Residue swaps in a minibinder against UPF0122 protein CA_C1753

The target is UPF0122 protein CA_C1753 from Clostridiaceae.

Target sequence: MEERIYLSMLLSTYGSLLTEKQVNVMRLYYDDDLSMPEIAELNNTTRQAIHDLIKRCHKMLLNYENKLKLVEKYKRNEDIKKDIKDKLYILKDKIQDKDNVQLIDEIEKDINSFSI

Starting binder sequence: SEAERAVREARREYEAALRRKKELQEEYQAVEAAGDEGAEERLAEISKKQMVANSKLRKRVIEFQLAKQALREEKRRNS

A model of the two together, with the target as the first chain:
């Protein structure tokens, strides 16, 4: 996974554990793709202060994930769901019985609704 | 462009998922603070909705960031 995408997931997962200012700056950086000088201008501060804030927030988010593993669990569950859906697709291609096709469709619906 | 439209759509979905997560958090806090009879069962129901909302948000974040990456790559090829 690209590092920028991964840190964006961490921010979305753990952002409620950061201060409002920290979240706002991090969203300007990751959501709006502003440069650190641009964010510094908006916040009436220096580029170095923004850099230090972002670096601190990265460390905090990584530490939360190290302890809670919520993103790792999400990725593992998505891999499992994909494997199941791939197998159901193969099975559905081999079955012509309407009742069994319907059952496969119901199982796929249940997998798509499964979360975490 | 089609890529630019995809980014705008993905951003809209991502921000909607953020709002939903925030709304559920606020609902949880309100029920918890009120402490009325039956609060434990209501908090459990809200927690189940929070699990769904958090999973959806993670999916939307990936889609949004991938859409932005695709737009950056399109612009690089066309420059």
């Amino acid at each position: 996974m690209e590092e920028r995408i991964y840190l964006s997931m961490l921010l979305s997962t753990y952002g409620s554990l950061l201060t409002e200012k920290q979240v706002n700056v991090m969203r300007l950086y990751y959501d709006d793709d502003l440069s650190m000088p641009e964010i510094a201008e908006l916040n009436n501060t220096t580029r170095q202060a923004i850099h230090d804030l972002i670096k601190r927030c990265h460390k905090m988010l990584l530490n939360y994930e190290n302890k809670l593993k919520l993103v790792e669990k999400y990725k593992r569950n998505e891999d499992i769901k994909k494997d199941i859906k791939d197998k159901l697709y193969i099975l559905k291609d081999k079955i012509q019985d309407k009742d069994n096709v319907q059952l496969i469709d119901e199982i796929e619906k249940d997998i798509n609704s499964f979360s975490i | 462009s089609e890529a630019e439209r995809a980014v705008r759509e993905a951003r809209r979905e991502y921000e909607a998922a953020l709002r939903r997560k925030k709304e559920l958090q606020e609902e949880y806090q309100a029920v918890e603070a009120a402490g009325d009879e039956g609060a434990e069962e209501r908090l459990a129901e809200i927690s189940k909705k929070q699990m769904v909302a958090n999973s959806k948000l993670r999916k939307r974040v990936i889609e949004f960031q991938l859409a932005k990456q695709a737009l950056r790559e399109e612009k690089r090829r066309n420059s």

All structures and binding effects described here come from computation rather than measurement.

Step 1. Leu18Met, made in the starting binder, has a neutral predicted effect. Leu18, on the binder's first helix, rests against target Arg27, and the similarly sized methionine does the same. Elsewhere, binder Lys21 loses its hydrogen bond to the backbone of target Thr13, and binder Ser55 loses its packing against target Ser115, at no evident net cost. The starting design remains the parent, the best design so far and the basis of the next swap.

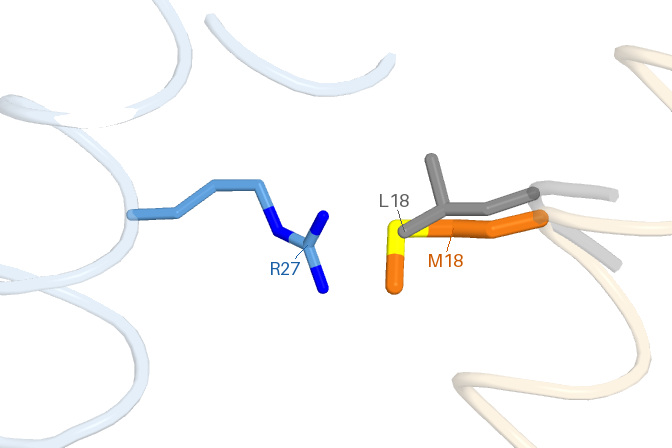
Leu18Met beside target Arg27, with the old side chain in gray, the new one in orange and the target in blue. Throughout, dashed lines are the polar contacts of just the one model drawn; the text goes by what most predictions agree on, which may be fewer bonds.

Step 2. For Leu18Phe+Arg72Asn, the predicted effect is strongly negative. In the parent, Leu18 touches target Arg27, and Arg72, on the second helix, lies near the like charge of target Arg4. Removing that repulsion might seem helpful, but the variant cannot be placed reliably on the target. Its contacts therefore offer no explanation, and both swaps are dropped.

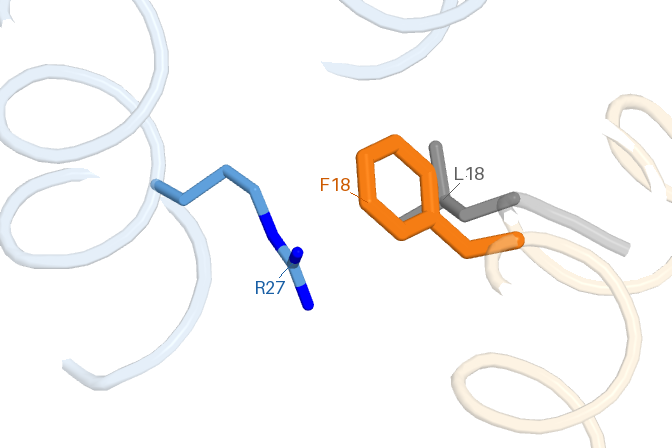
Leu18Phe with target Arg27.

Step 3. Arg11Tyr has a large negative predicted effect. Arg11, on the first helix, forms a salt bridge with target Asp32, which a neutral tyrosine cannot reproduce. No dependable binding mode emerges, plausibly because that charge pair is gone, and the parent is kept.

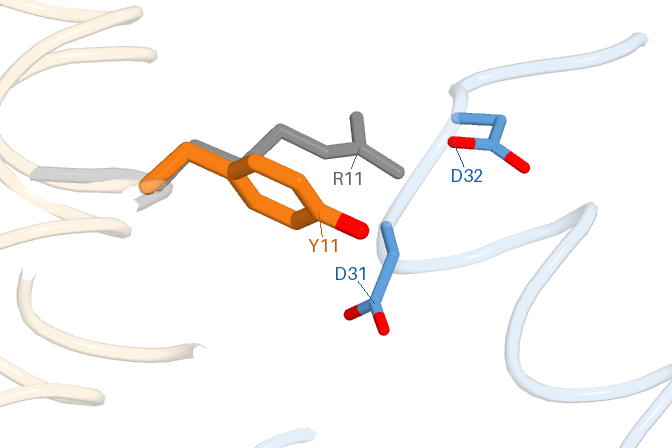
Arg11Tyr overlaid on the parent's pose, near target Asp31 and Asp32.

Step 4. With Arg11Trp, the predicted effect is strongly negative. Tryptophan offers a broad ring but no charge to pair with target Asp32, and the binder's position becomes uncertain. The two aromatic swaps together suggest that bulk cannot replace a flexible, positive side chain here. Arg11 stays.

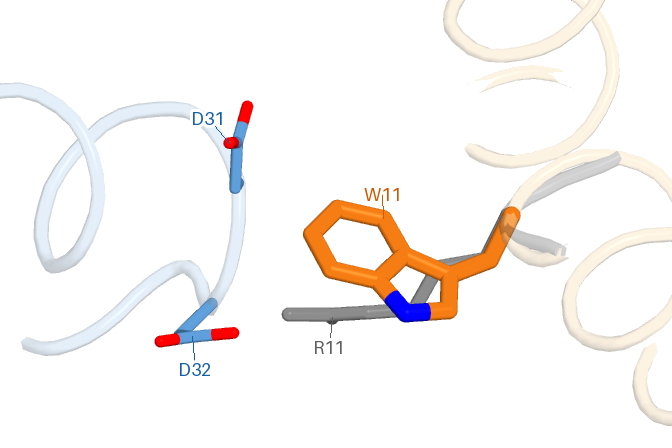
Arg11Trp overlaid on the parent's pose, near target Asp31 and Asp32.

Step 5. The predicted effect of Phe64Ala+Lys68Ala is strongly negative. On the parent's second helix, Phe64 lies against target Asp31, while Lys68 donates hydrogen bonds to the backbone of target Tyr30 and Asp31 and meets target Asp33 through both packing and a salt bridge. Alanine is probably too short for either role, although the paired swap does not separate the two losses. The variant has no convincing placement and is discarded.

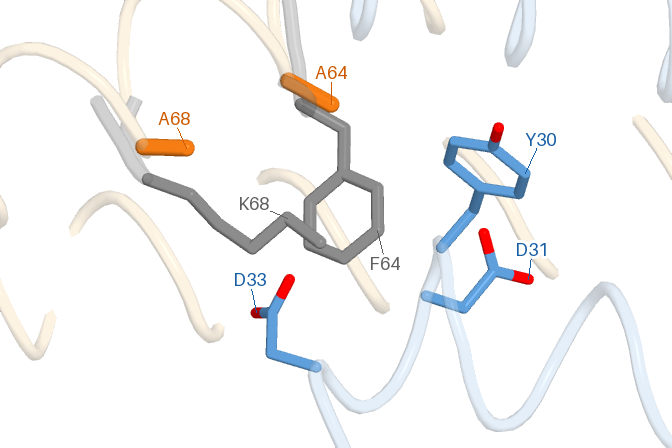
Phe64Ala+Lys68Ala laid onto the parent's pose, with target Tyr30, Asp31 and Asp33.

Step 6. Gln65Val produces a large negative predicted effect. Gln65, on the second helix, fits against target Ile5 and Ser8 and forms hydrogen bonds with target Ser8 and the backbone of target Tyr30. Valine is shorter and lacks the amide, so it presumably cannot link these two parts of the target. The modelled complex is unreliable, and Gln65 is retained.

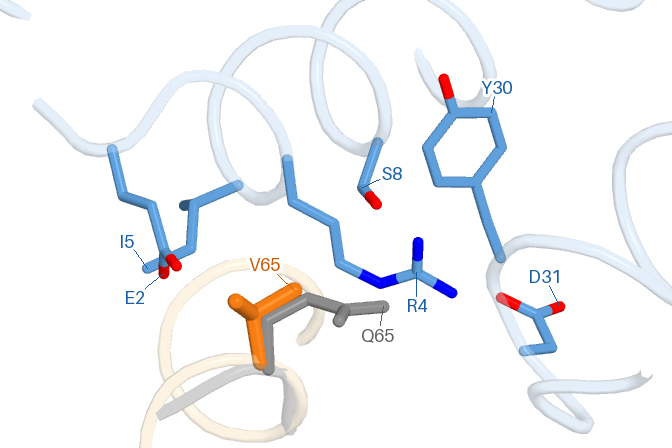
Gln65Val laid onto the parent's pose, among target residues including Ile5, Ser8 and Tyr30.

Step 7. Arg58Gln+Ile62Gln is strongly negative in its predicted effect. Both original residues lie on the second helix and cover target Met9, and Arg58 also contacts target Tyr74 and hydrogen-bonds to target Thr13. Two polar amides may be a poor match for this largely nonpolar patch, but there is no trustworthy pose to confirm it. The parent is unchanged.

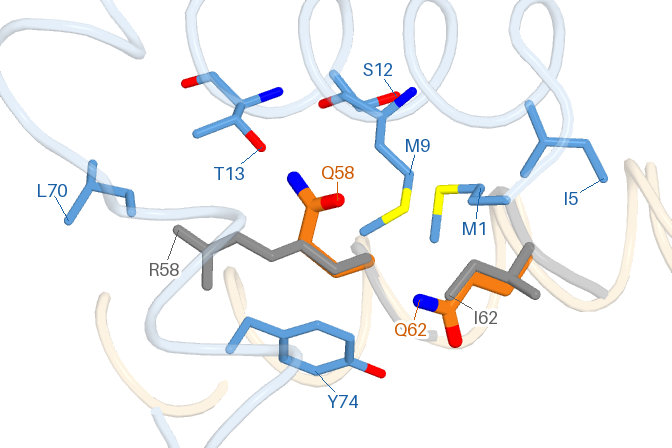
Arg58Gln+Ile62Gln superimposed on the parent's pose, with target residues including Met9, Thr13 and Tyr74.

Step 8. Tyr14Lys+Ile62Met has a negative predicted effect. Tyr14, on the first helix, both packs against and hydrogen-bonds to target Asp31, and lysine replaces these contacts with a salt bridge. Met62 gives up isoleucine's contact with target Met9 and only grazes target Tyr74. Binder Gln65 gains a hydrogen bond to target Asp31, while binder Lys68 loses its packing against target Asp33. The new polar contacts apparently do not make up for the lost packing, and neither swap is kept.

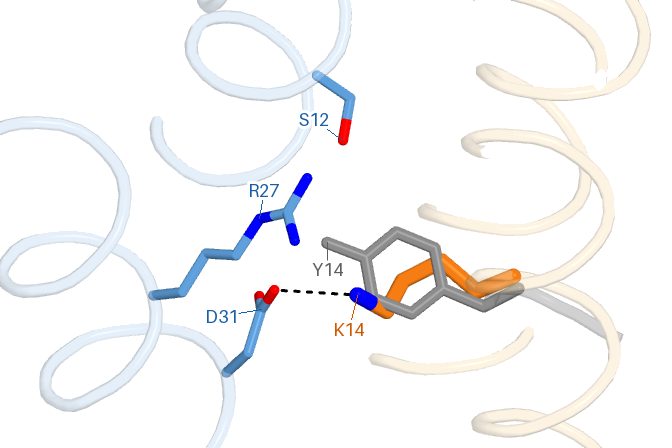
Tyr14Lys with target Ser12, Arg27 and Asp31.

Step 9. For Tyr14Met+Phe64Tyr, the predicted effect is negative and large. Both parent rings lie against target Asp31. Methionine removes the hydrogen-bonding hydroxyl at position 14, and tyrosine adds one at position 64, where it may not fit. Either could be responsible, since the variant has no well-defined bound arrangement to inspect. The parent stands.

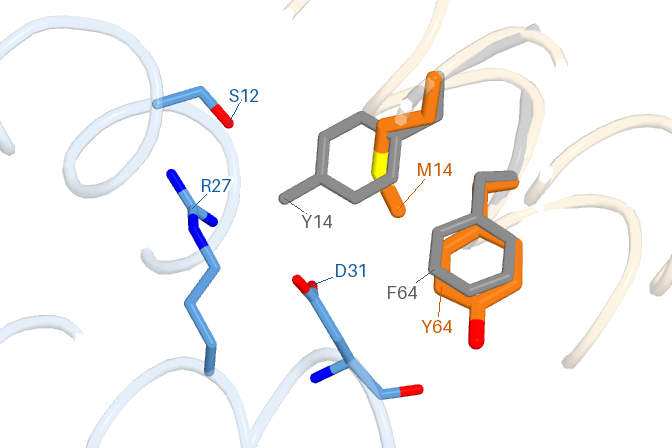
Tyr14Met+Phe64Tyr superimposed on the parent's pose, with target Ser12, Arg27 and Asp31.

Step 10. Met51Thr+Val61Thr has a positive predicted effect. Both sites are on the second helix. Thr61 keeps valine's packing against target Ser8 and Met9 and adds packing and a hydrogen bond with target Ser12. Thr51 keeps methionine's contact with target Ile116 and also meets target Ser115. Binder Ile62 gains contact with target Ile5, while binder Ser55 draws back from target Ser115. Threonine has nearly the shape of valine but offers a hydroxyl to the neighboring serine, a plausible source of the gain, though neither swap is tested alone. This variant becomes the parent.

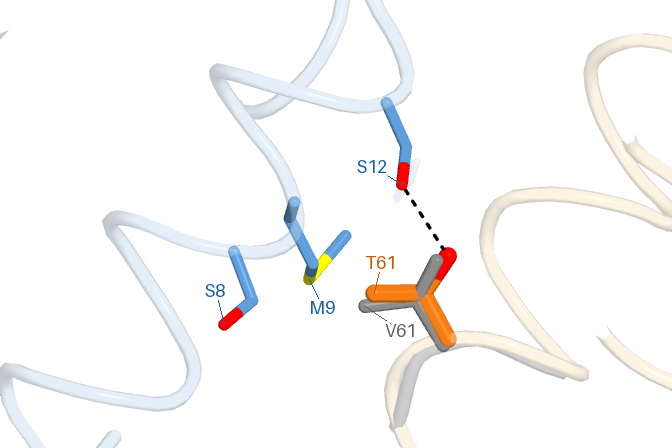
Val61Thr with target Ser8, Met9 and Ser12.

Step 11. The predicted effect of Arg58Ala+Arg72Asp is strongly negative. Alanine removes the long side chain that reaches target Met9, Thr13 and Tyr74. In this parent, Arg72 still lies near target Arg4 but also forms a salt bridge with target Asp33, which aspartate would be expected to repel. With no reliable model of the complex, both explanations remain inferences. The swaps are dropped.

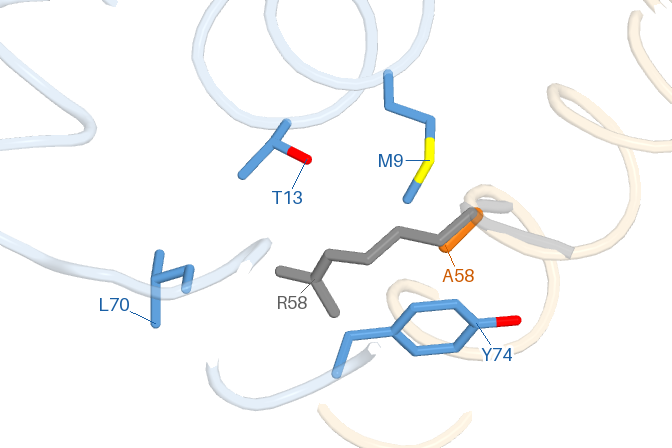
Arg58Ala overlaid on the parent's pose, with target Met9, Thr13, Leu70 and Tyr74.

Step 12. Tyr14His+Ser55Arg gives a large negative predicted effect. His14 loses tyrosine's hold on target Asp31 and only brushes that region. Ser55 makes faint contact with target Tyr74 and Ser115, whereas Arg55 packs against target Ser115 and hydrogen-bonds to the backbone of target Asn112, but brings its positive charge close to target Lys81. Binder Arg58 also loses its hydrogen bond to target Thr13, and binder Ile62 its contact with target Ile5. The losses and repulsion seem to outweigh the additions, and the parent is kept.

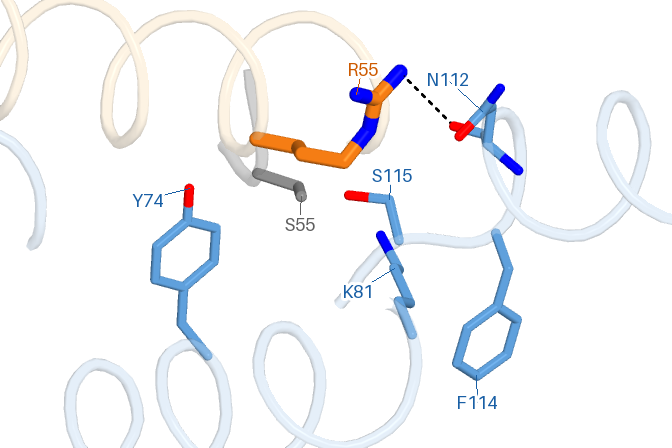
Ser55Arg with target Tyr74, Lys81, Asn112, Phe114 and Ser115.

Step 13. With Leu43Lys+Ser55Asn, the predicted effect is positive. Asparagine, a little longer than serine and still uncharged, turns a glancing contact with target Tyr74 into packing. Position 43, earlier on the second helix, has no consistent target contact as either leucine or lysine. The contacts point toward Asn55, but an indirect contribution from Lys43 cannot be excluded. Both swaps enter the parent.

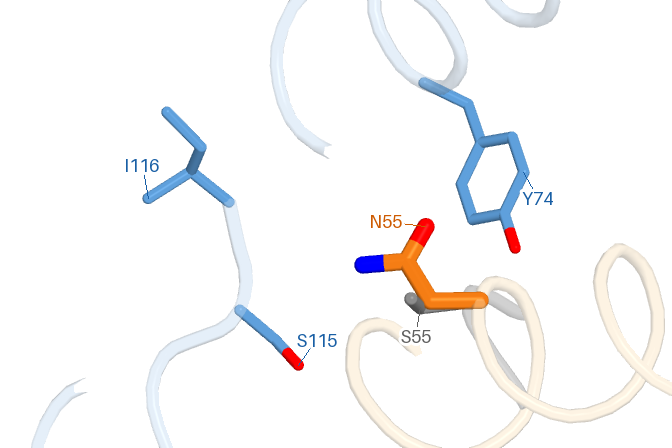
Ser55Asn with target Tyr74, Ser115 and Ile116.

Step 14. Arg58Leu has a positive predicted effect. Leucine preserves the packing against target Met9 and Tyr74 while giving up the hydrogen bond to target Thr13. This suggests that the useful part of arginine is its hydrocarbon stem and that the patch prefers a fully nonpolar partner. The reading fits the earlier losses with polar glutamine and small alanine, although each came with a second swap. Leu58 is carried forward.

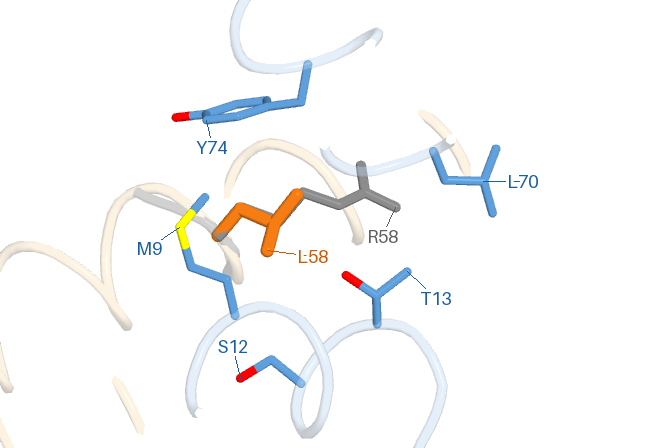
Arg58Leu with target Met9, Ser12, Thr13, Leu70 and Tyr74.

Step 15. Tyr14Ser+Val52Ile is negative in its predicted effect. Serine retains a hydroxyl but makes no lasting target contact, probably because it is too short to reach target Asp31 as tyrosine does. Position 52, on the second helix, only skims target Ser115 before and after. Binder Glu15 loses a salt bridge with target Arg27, although binder Arg11 also leaves the vicinity of that like charge. Neither swap is adopted.

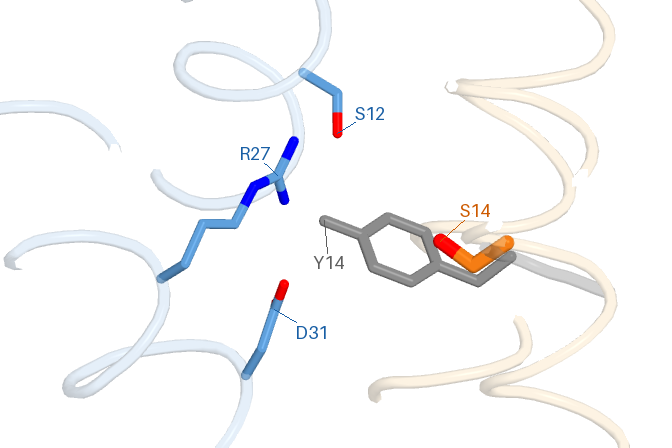
Tyr14Ser with target Ser12, Arg27 and Asp31.

Step 16. For Thr61Asp+Lys68Glu, the predicted effect is strongly negative. Aspartate puts a charge where Thr61 fits against target Ser8 and Met9 and hydrogen-bonds to target Ser12. Glutamate cannot donate the hydrogen bonds that Lys68 makes to the target backbone, and it would face the like charge of target Asp33. Either could explain why no credible pose is found. The parent remains.

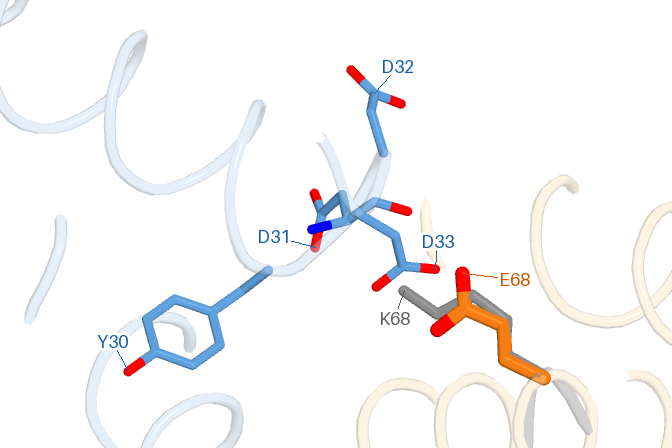
Lys68Glu laid onto the parent's pose, with target Tyr30, Asp31, Asp32 and Asp33.

Step 17. Tyr14Ile+Leu57Asp has a large negative predicted effect. Isoleucine lacks the ring and hydroxyl that engage target Asp31, and aspartate introduces a charge where Leu57, on the second helix, rests against target Ser12. The variant's placement is too uncertain to show which change matters more, and both are rejected.

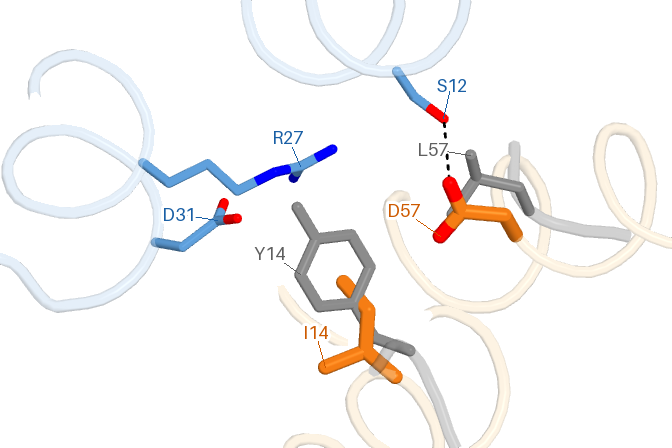
Tyr14Ile+Leu57Asp with target Ser12, Arg27 and Asp31.

The best design is the parent established in step 14, which carries Leu43Lys+Met51Thr+Ser55Asn+Arg58Leu+Val61Thr. Relative to the starting binder, the combined predicted effect is strongly positive, and the interface is modelled with confidence.

Final binder sequence: SEAERAVREARREYEAALRRKKELQEEYQAVEAAGDEGAEERKAEISKKQTVANNKLLKRTIEFQLAKQALREEKRRNS

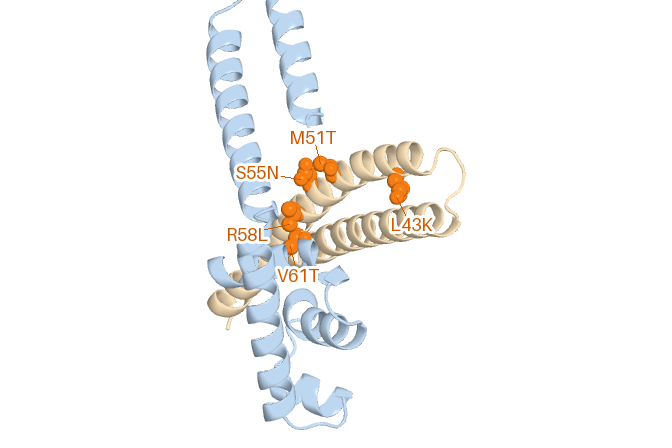
The whole final complex, with the target in pale blue, the binder in pale orange and the side chains that differ from the start as orange spheres.

The predictions favor a binder whose second helix covers target Ile5, Ser8, Met9, Ser12 and Tyr74 with uncharged side chains. Binder Leu57, Leu58, Ile62 and Leu66 supply nonpolar packing, and leucine at position 58 is the only gain isolated by a single swap. Neutral polar residues suit the sites with a hydrogen-bond partner: binder Thr61 pairs with target Ser12, and binder Gln65 with target Ser8 and the Tyr30 backbone. In the final model, binder Asn55 also bonds to target Ser115 while lying against target Tyr74, and binder Thr51 contacts target Ile116.

At the target's acidic stretch, Asp31 to Asp33, the predictions favor aromatic rings flanked by positive charges. Binder Tyr14 and Phe64 lie against target Asp31, binder Arg11 pairs with target Asp32, and binder Lys68 and Arg72 pair with target Asp33. Nearby, binder Glu15 complements target Arg27. The clearest changes to avoid are tyrosine or tryptophan at binder position 11 and valine at 65. On the less direct evidence of paired swaps, the predictions also disfavor replacing binder Tyr14, trimming positions 58, 64 or 68 to alanine, putting glutamine at 58 and 62 or arginine at 55, and placing acidic side chains at 57, 61, 68 or 72.